Engineer: Our target is a bacterial DUF3791 domain-containing protein. The site is mostly helical, with a few loop residues, and the binder is an antibody Fv.

Target sequence: MKEALEKKNTNRELEFTIFCIESLAEALHQDGATVYQALSREKNLIQNYIIPEYEVLHTQGKDYIVEELLRVMKDWGISL

Starting design: VH: QVQLQESGPGLVKPSQTLSLTCSFSGFSSSSYGVSMGWIRQPSGKGLEWLAYIGSFRLIGYNPSLKSRLTISKDTSKNQVSLKITSVTAADTAVYFCARLSDAAFEYWGQGTLVTVSS VL: DIQMTQSTSSLSASVGDRVTITCRASQRIDDKFAWYQQKPGKAVKLLIFYASNLQSGVPSRFSGSGSGTDYTLTISSLQQEDFATYFCQQVSSRVITFGQGTKLEIK

Predicted complex (target, then binder):
């Protein structure tokens, strides 16, 4: 039960993370690899923000998610 | 063992602020985060969502009640709190806290009855 | 705001029956949809999440289906312990709304 639940959450979190990267790439007119690298660097916005806040973020629309992630990037000093 | 327990005043006078606390335990480590919500149910009626708070910082409120609601958490105590200002008889209900997971309320407390009366 | 309508407020059936409870959204929603069971004096129990996924510990006679605006909960062979009120729920844009409930009575 615990392992199955963790696996299920991991798969959905991965799908959502890809959606976030693709949505940001679209909004910034950048390719996904560039966005992924920016979000994976030292501060690791993926592991330290997107994954922890998944439950709230994944129920939002694309525009809200992009605006929120750009806000966090600014606050954390992350740039492309 | 997942456990959720609501604590509230039982009786509140109109125009006062209703304060509720949810104590929880038995969830996995903080690396998976804990998102919590509040739902109420007036006697003989349906469920009404009030608010949720994410594991990090994000908050959602029922838009029709937003001006009267404040949700907060104390991570060190594993507690989530809800305040409702300027209460009226319409706020009389059983109040539940519940864990939000996979866009659903996975585990619910037993509920605590709050009556607003003069 | 998205409203969730359960057109049947009360439904009677016999043990062994196949029962279907419906929920309609006022506009299209995605799969962030759930079903709950509530018995008098008991905590609410999650049955189905993401429209069709069975929650751990819920009997396999329960299933969920639907997309867009129309969603159903099915109990394939009704048991005595299934007497309860059933609620649907959706999440969109950080707003959660519930249907008003369908009370299932066993004859």
């Amino acid at each position: 039960m615990k392992e199955a639940l963790e696996k299920k959450n991991t798969n959905r979190e991965l799908e959502f993370t890809i959606f976030c990267i693709e949505s940001l790439a679209e909004a910034l007119h950048q390719d996904g690899a560039t966005v992924y690298q920016a979000l994976s660097r030292e501060k690791n916005l993926i592991q330290n923000y997107i994954i922890p806040e998944y439950e709230v973020l994944h129920t939002q629309g694309k525009d809200y998610i992009v605006e929120e992630l750009l806000r966090v990037m600014k606050d954390w000093g992350i740039s492309l | 063992q997942v456990q959720l327990q609501e604590s509230g005043p039982g009786l509140v006078k109109p125009s006062q602020t209703l304060s509720l606390t949810c104590s929880f335990s038995g969830f996995s480590s903080s690396s998976y985060g804990v998102s919590m919500g509040w739902i109420r149910q007036p006697s003989g009626k349906g469920l009404e969502w009030l608010a949720y708070i994410g594991s990090f910082r994000l908050i959602g409120y029922n838009p029709s009640l937003k001006s009267r609601l404040t949700i907060s958490k104390d991570t060190s105590k594993n507690q989530v709190s809800l305040k409702i200002t300027s209460v009226t008889a319409a706020d009389t209900a059983v109040y539940f806290c519940a864990r939000l997971s996979d866009a659903a309320f996975e585990y619910w407390g037993q509920g605590t009855l709050v009556t607003v009366s003069s | 705001d998205i409203q969730m309508t359960q057109s049947t407020s009360s439904l009677s059936a016999s043990v062994g029956d196949r029962v279907t409870i419906t929920c309609r959204a006022s506009q299209r929603i995605d799969d962030k949809f759930a079903w709950y069971q509530q018995k008098p004096g008991k905590a609410v129990k999650l049955l189905i999440f993401y429209a069709s996924n069975l929650q751990s510990g819920v009997p396999s006679r329960f299933s969920g289906s639907g997309s867009g605006t129309d969603y159903t909960l099915t109990i394939s062979s009704l048991q005595q312990e299934d007497f309860a009120t059933y609620f649907c729920q959706q999440v969109s844009s950080r707003v959660i709304t519930f249907g008003q409930g369908t009370k299932l009575e066993i004859k």

Analyst: The structures are predictions, and every change in binding comes from a computational assessment of those interfaces rather than from measurement. HC and LC mark the antibody's heavy and light chains, each numbered sequentially. Residues without a chain label belong to the target.

Engineer: The first round pairs HC S55A in CDR-H2 with LC S93G in CDR-L3. What happens?

Analyst: Predicted binding is much stronger, and both mutations are kept. HC A55 loses the serine's hydrogen bond to the P52 backbone but retains its backbone bond to E53. LC G93 keeps a backbone bond to T59 and adds others to T59 and Q60, perhaps because glycine lets the loop settle closer. Elsewhere, HC Y32 gains a hydrogen bond to Q47, and LC D31 loses its salt bridge with R12. Neither mutation can be credited alone.

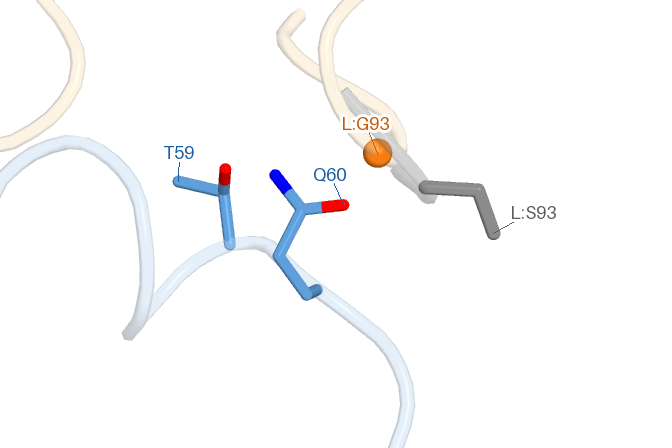
LC S93G beside T59 and Q60, with the old side chain in gray, the new in orange and target residues in blue. Throughout, dashed lines are the polar contacts of just the one model drawn; a bond that most other predictions lack is treated as absent in the text.

Engineer: What about HC A103T, in CDR-H3?

Analyst: It comes out far behind the best design so far in the prediction. The alanine's backbone hydrogen-bonds to E55, whereas the threonine variant cannot be placed reliably on the target. A branched side chain may not fit where the backbone comes so close.

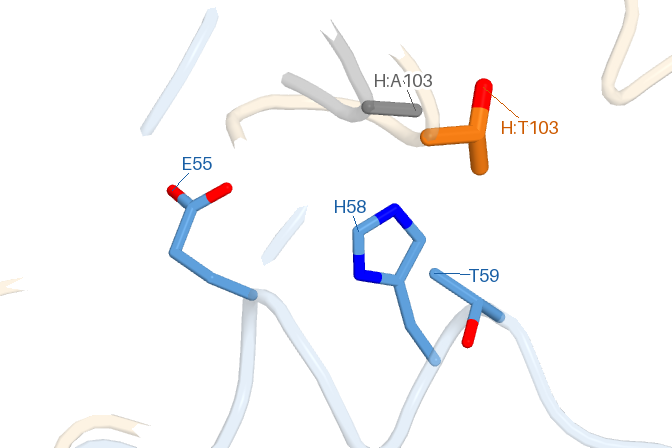
HC A103T with target residues E55, H58 and T59.

Engineer: And HC L58R, in CDR-H2?

Analyst: That is predicted to destabilize the complex severely. The leucine rests against E53, V56 and L57 while its backbone bonds to E53. With arginine, no dependable arrangement emerges, plausibly because a long, charged side chain suits this largely nonpolar patch poorly.

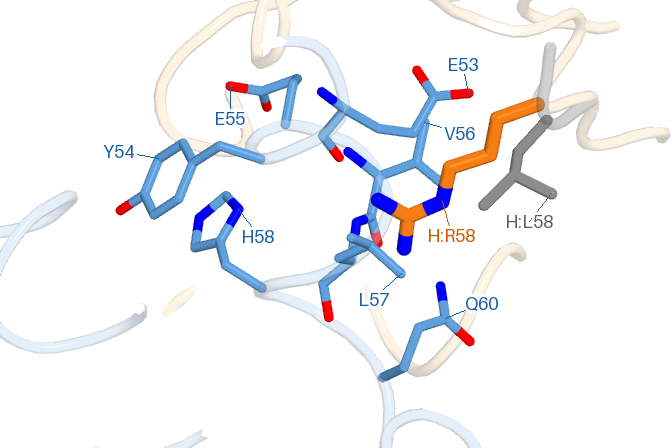
HC L58R, overlaid on the earlier design's pose, near E53, V56 and L57.

Engineer: How do LC N53S in CDR-L2 and LC S92N in CDR-L3 fare together?

Analyst: Predicted binding is essentially unchanged, so neither is kept. LC N53 only grazes R12, and serine there has no lasting contact. LC position 92 brushes T59 with either residue. The hydrogen bond from HC Y32 to Q47 disappears without an evident net cost.

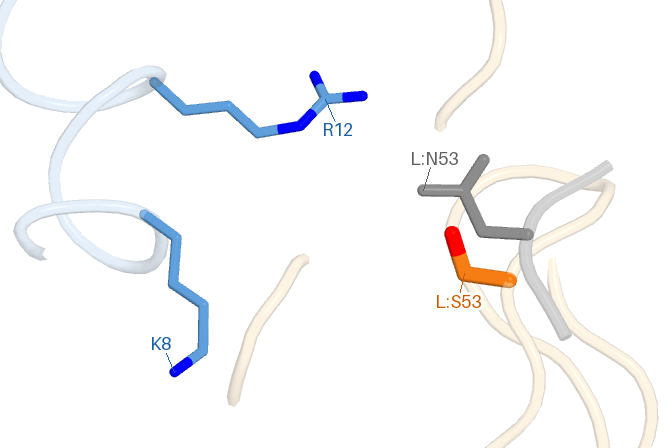
LC N53S with target residues K8 and R12.

Engineer: What does LC Y50F do in CDR-L2?

Analyst: It makes predicted binding weaker. Both rings lie against R12, but phenylalanine lacks the hydroxyl that hydrogen-bonds to H58. Since that is the only chemical difference, the bond probably matters, and tyrosine stays.

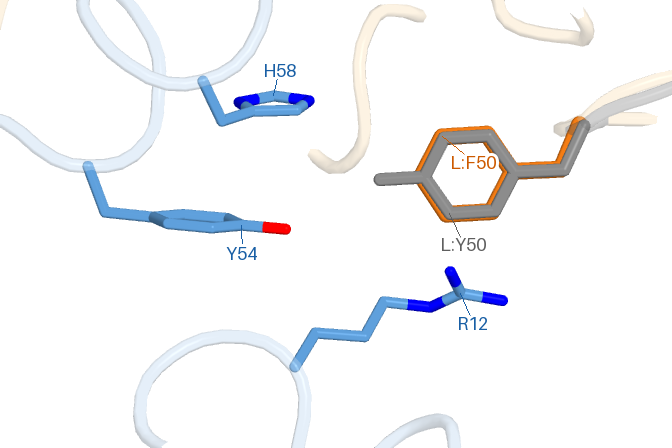
LC Y50F beside R12, Y54 and H58.

Engineer: Next is HC S35F, in CDR-H1.

Analyst: The prediction puts it far behind. The small serine sits against E55, and with phenylalanine the antibody has no convincing placement. The likely problem is too little room for a ring.

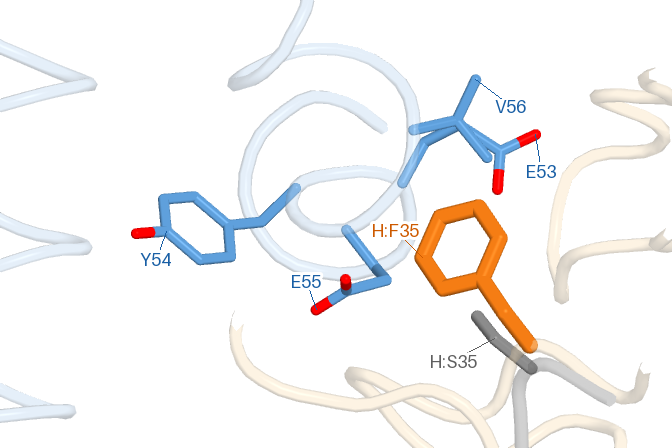
HC S35F, superimposed on the earlier design's pose, with E53, Y54, E55 and V56.

Engineer: How about HC R57D, in CDR-H2?

Analyst: Predicted binding is much weaker. The arginine makes a backbone bond to E53 and a salt bridge with E68, though it also lies near the positive R71. Aspartate leaves the binding geometry uncertain. It is shorter and would bring negative charge toward an already acidic surface.

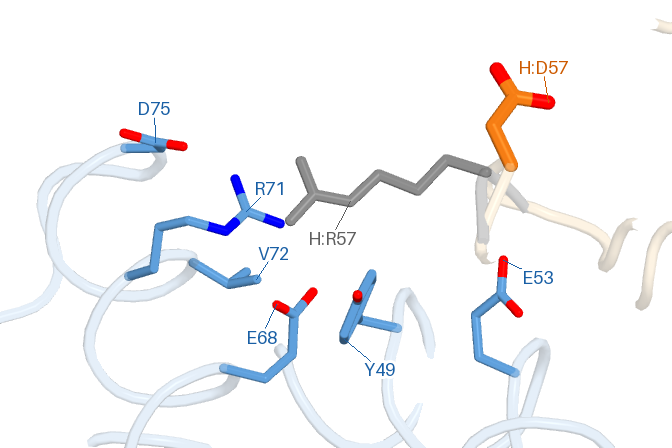
HC R57D with target residues E53, E68, R71 and D75.

Engineer: Suppose HC S101A in CDR-H3 is combined with LC R94Y in CDR-L3.

Analyst: The pair is predicted to destabilize the complex greatly. HC position 101 only skims E55, before and after. LC R94 leans on V56 in the best design so far, while tyrosine just reaches Q60. The LC D31 salt bridge with R12 returns, and HC Y32 loses its bond to Q47. Lost packing may contribute, but the two mutations' effects cannot be separated.

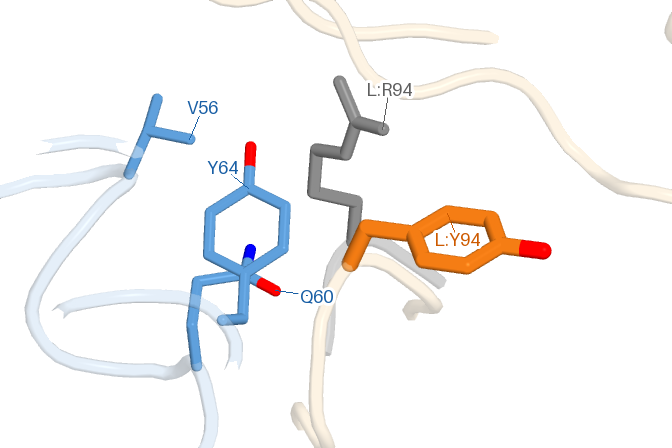
LC R94Y near V56, Q60 and Y64.

Engineer: What about HC Y52D in CDR-H2 with LC Y50L in CDR-L2?

Analyst: This variant falls far behind in the prediction, with no trustworthy pose. It removes two rings: HC Y52, which covers V56, and LC Y50, which meets R12 and bonds to H58. Aspartate is a poor partner for valine, and leucine cannot supply that hydrogen bond, so either could hurt.

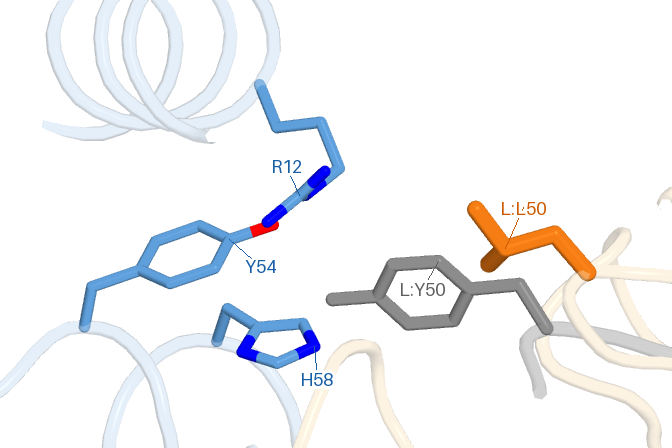
LC Y50L with target residues R12, Y54 and H58.

Engineer: This round brings LC L54R in CDR-L2 and LC S92M in CDR-L3.

Analyst: Together they come out ahead in the prediction, and both carry forward. LC position 54 has no persistent target contact with either residue, LC position 92 still only brushes T59, and the bond from HC Y32 to Q47 is lost. The contacts do not explain the gain.

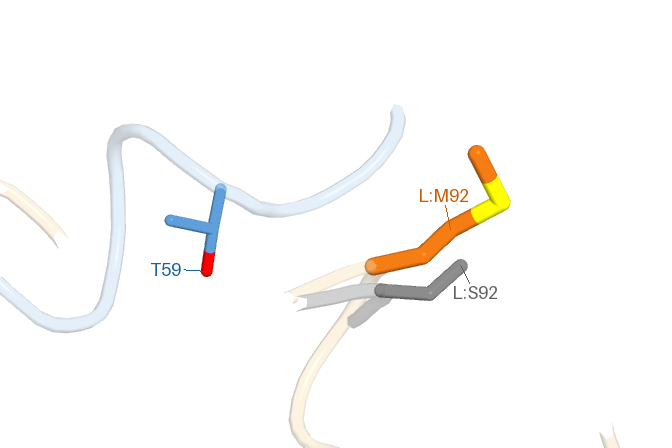
LC S92M beside target residue T59.

Engineer: And HC F56I, in CDR-H2?

Analyst: It is predicted to stabilize the complex and joins the best design so far. Isoleucine preserves the packing against Y49 and E53 and the backbone bond to E53, and also reaches P52. Next door, HC R57 gains a salt bridge with D75 and HC L58 meets E68. The smaller hydrophobic side chain may let the whole loop seat better.

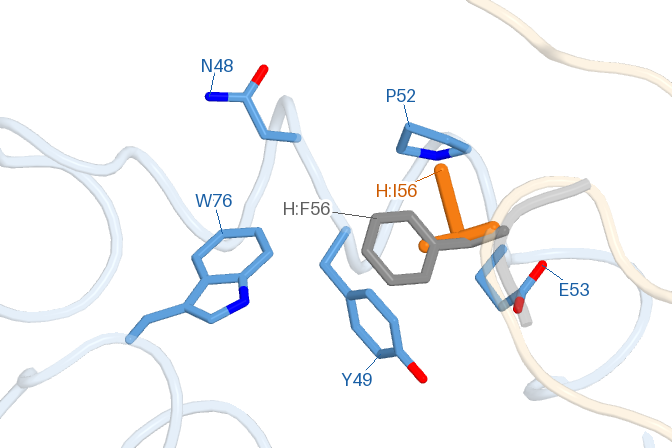
HC F56I among Y49, P52 and E53.

Engineer: What happens with LC G93F and LC R94L, neighbors in CDR-L3?

Analyst: Predicted binding is far weaker, so neither is kept. LC F93 retains the backbone-to-backbone bond with T59 but loses glycine's additional bonds to T59 and Q60. LC L94 lies against Q60 and Y64, as the arginine does by this stage, and LC K32 gains contact with H58. Losing glycine's close approach is a plausible cause, though it is not isolated here.

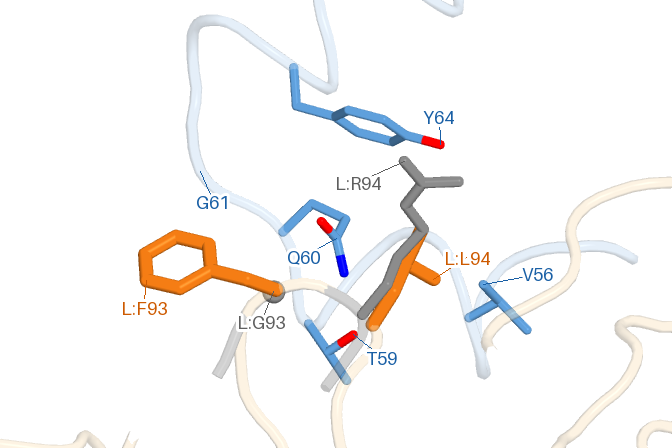
LC G93F and LC R94L with T59, Q60 and Y64.

Engineer: Back in CDR-H2, how does HC L58Y do?

Analyst: It comes out far behind in the prediction. Tyrosine keeps leucine's contacts and adds Q60, while HC Y52 gains a bond to Q60 and LC K32 meets H58. However, HC S35 and HC L100 lose their packing against E55, and LC R94 loses its own against Q60. The ring may shift the interface at a greater cost than the new contacts repay. Taken with the arginine result, this suggests that larger side chains fit poorly here.

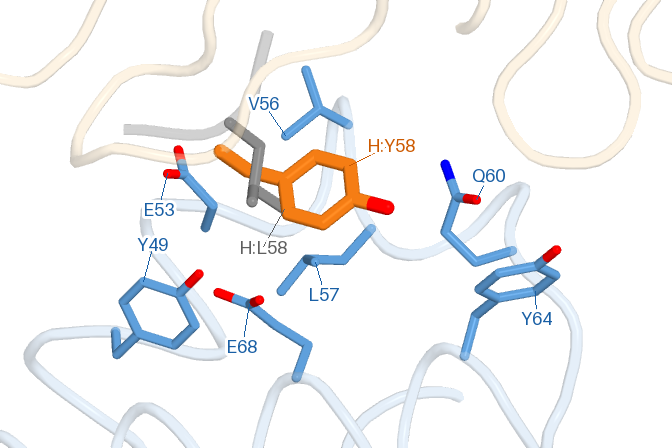
HC L58Y with target residues E53, V56, L57, Q60 and E68.

Engineer: In the same loop, what about HC G54N with HC R57Y?

Analyst: They are predicted to destabilize the complex markedly, and no reliable pose results. HC G54 lightly touches E53 and V56, where asparagine might crowd the loop. HC R57 lies along Y49, bonds to E53 through its backbone and forms salt bridges with E68 and D75. Tyrosine, like aspartate earlier, cannot replace that positive charge, although either mutation could be responsible.

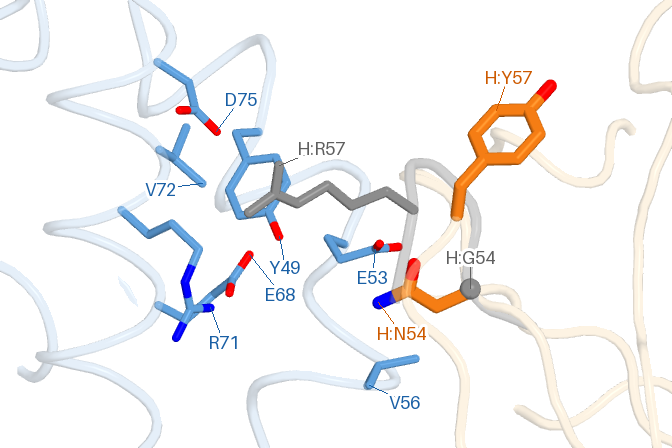
HC G54N and HC R57Y, laid over the earlier design's pose, near Y49, E53, V56, E68 and D75.

Engineer: And LC R94T, in CDR-L3?

Analyst: Predicted binding is stronger, and the mutation is kept. Arginine's packing against Q60 and Y64 gives way to a hydrogen bond with Q60. LC D31 regains its salt bridge with R12, though LC K32 now brings a like charge near that residue. A short polar side chain seems to suit this position. The salt bridge alone is a poor guide, since it also appears in the discarded variant containing LC R94Y.

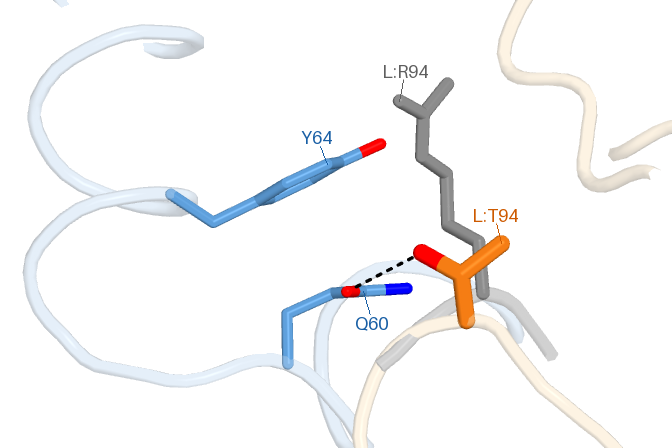
LC R94T beside Q60 and Y64.

Engineer: Which design is best overall?

Analyst: This last one, which is far ahead of the start in the prediction and has a confidently modelled interface. It carries HC S55A, HC F56I, LC L54R, LC S92M, LC S93G and LC R94T.

Final design: VH: QVQLQESGPGLVKPSQTLSLTCSFSGFSSSSYGVSMGWIRQPSGKGLEWLAYIGAIRLIGYNPSLKSRLTISKDTSKNQVSLKITSVTAADTAVYFCARLSDAAFEYWGQGTLVTVSS VL: DIQMTQSTSSLSASVGDRVTITCRASQRIDDKFAWYQQKPGKAVKLLIFYASNRQSGVPSRFSGSGSGTDYTLTISSLQQEDFATYFCQQVMGTVITFGQGTKLEIK

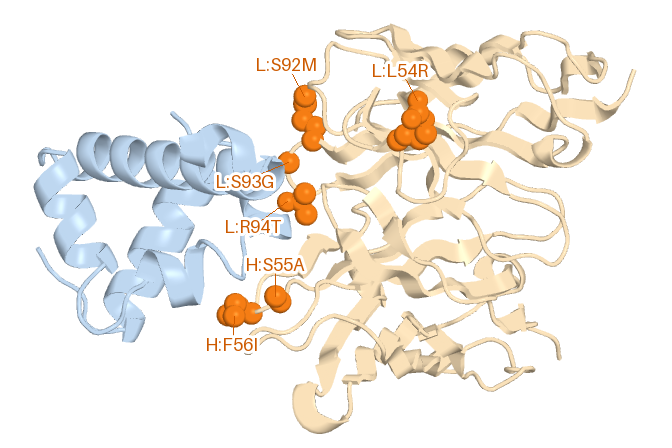
The whole final complex, with the target in pale blue, the binder in pale orange and side chains that differ from the start as orange spheres.

Engineer: So what does this target want from a binder?

Analyst: The predictions favor backbone hydrogen bonds along the stretch from E53 to Q60: CDR-H2 to E53, CDR-H3 to E55, and CDR-L3 to T59 and Q60. Small residues accompany that close approach, notably HC S35, HC A103 and, on evidence from paired mutations, LC G93.

For side-chain contacts, they favor medium-sized hydrophobic residues at HC I56 and HC L58, a positive charge at HC R57 facing E68 and D75, a hydroxyl-bearing ring at LC Y50 for R12 and H58, and a short polar residue at LC T94 for Q60. HC Y52 covers V56, though its contribution is not isolated.

They argue against adding bulk near E55, enlarging HC L58, reversing the charge of HC R57 or removing the LC Y50 hydroxyl. An extra contact is also unlikely to help if it displaces packing elsewhere.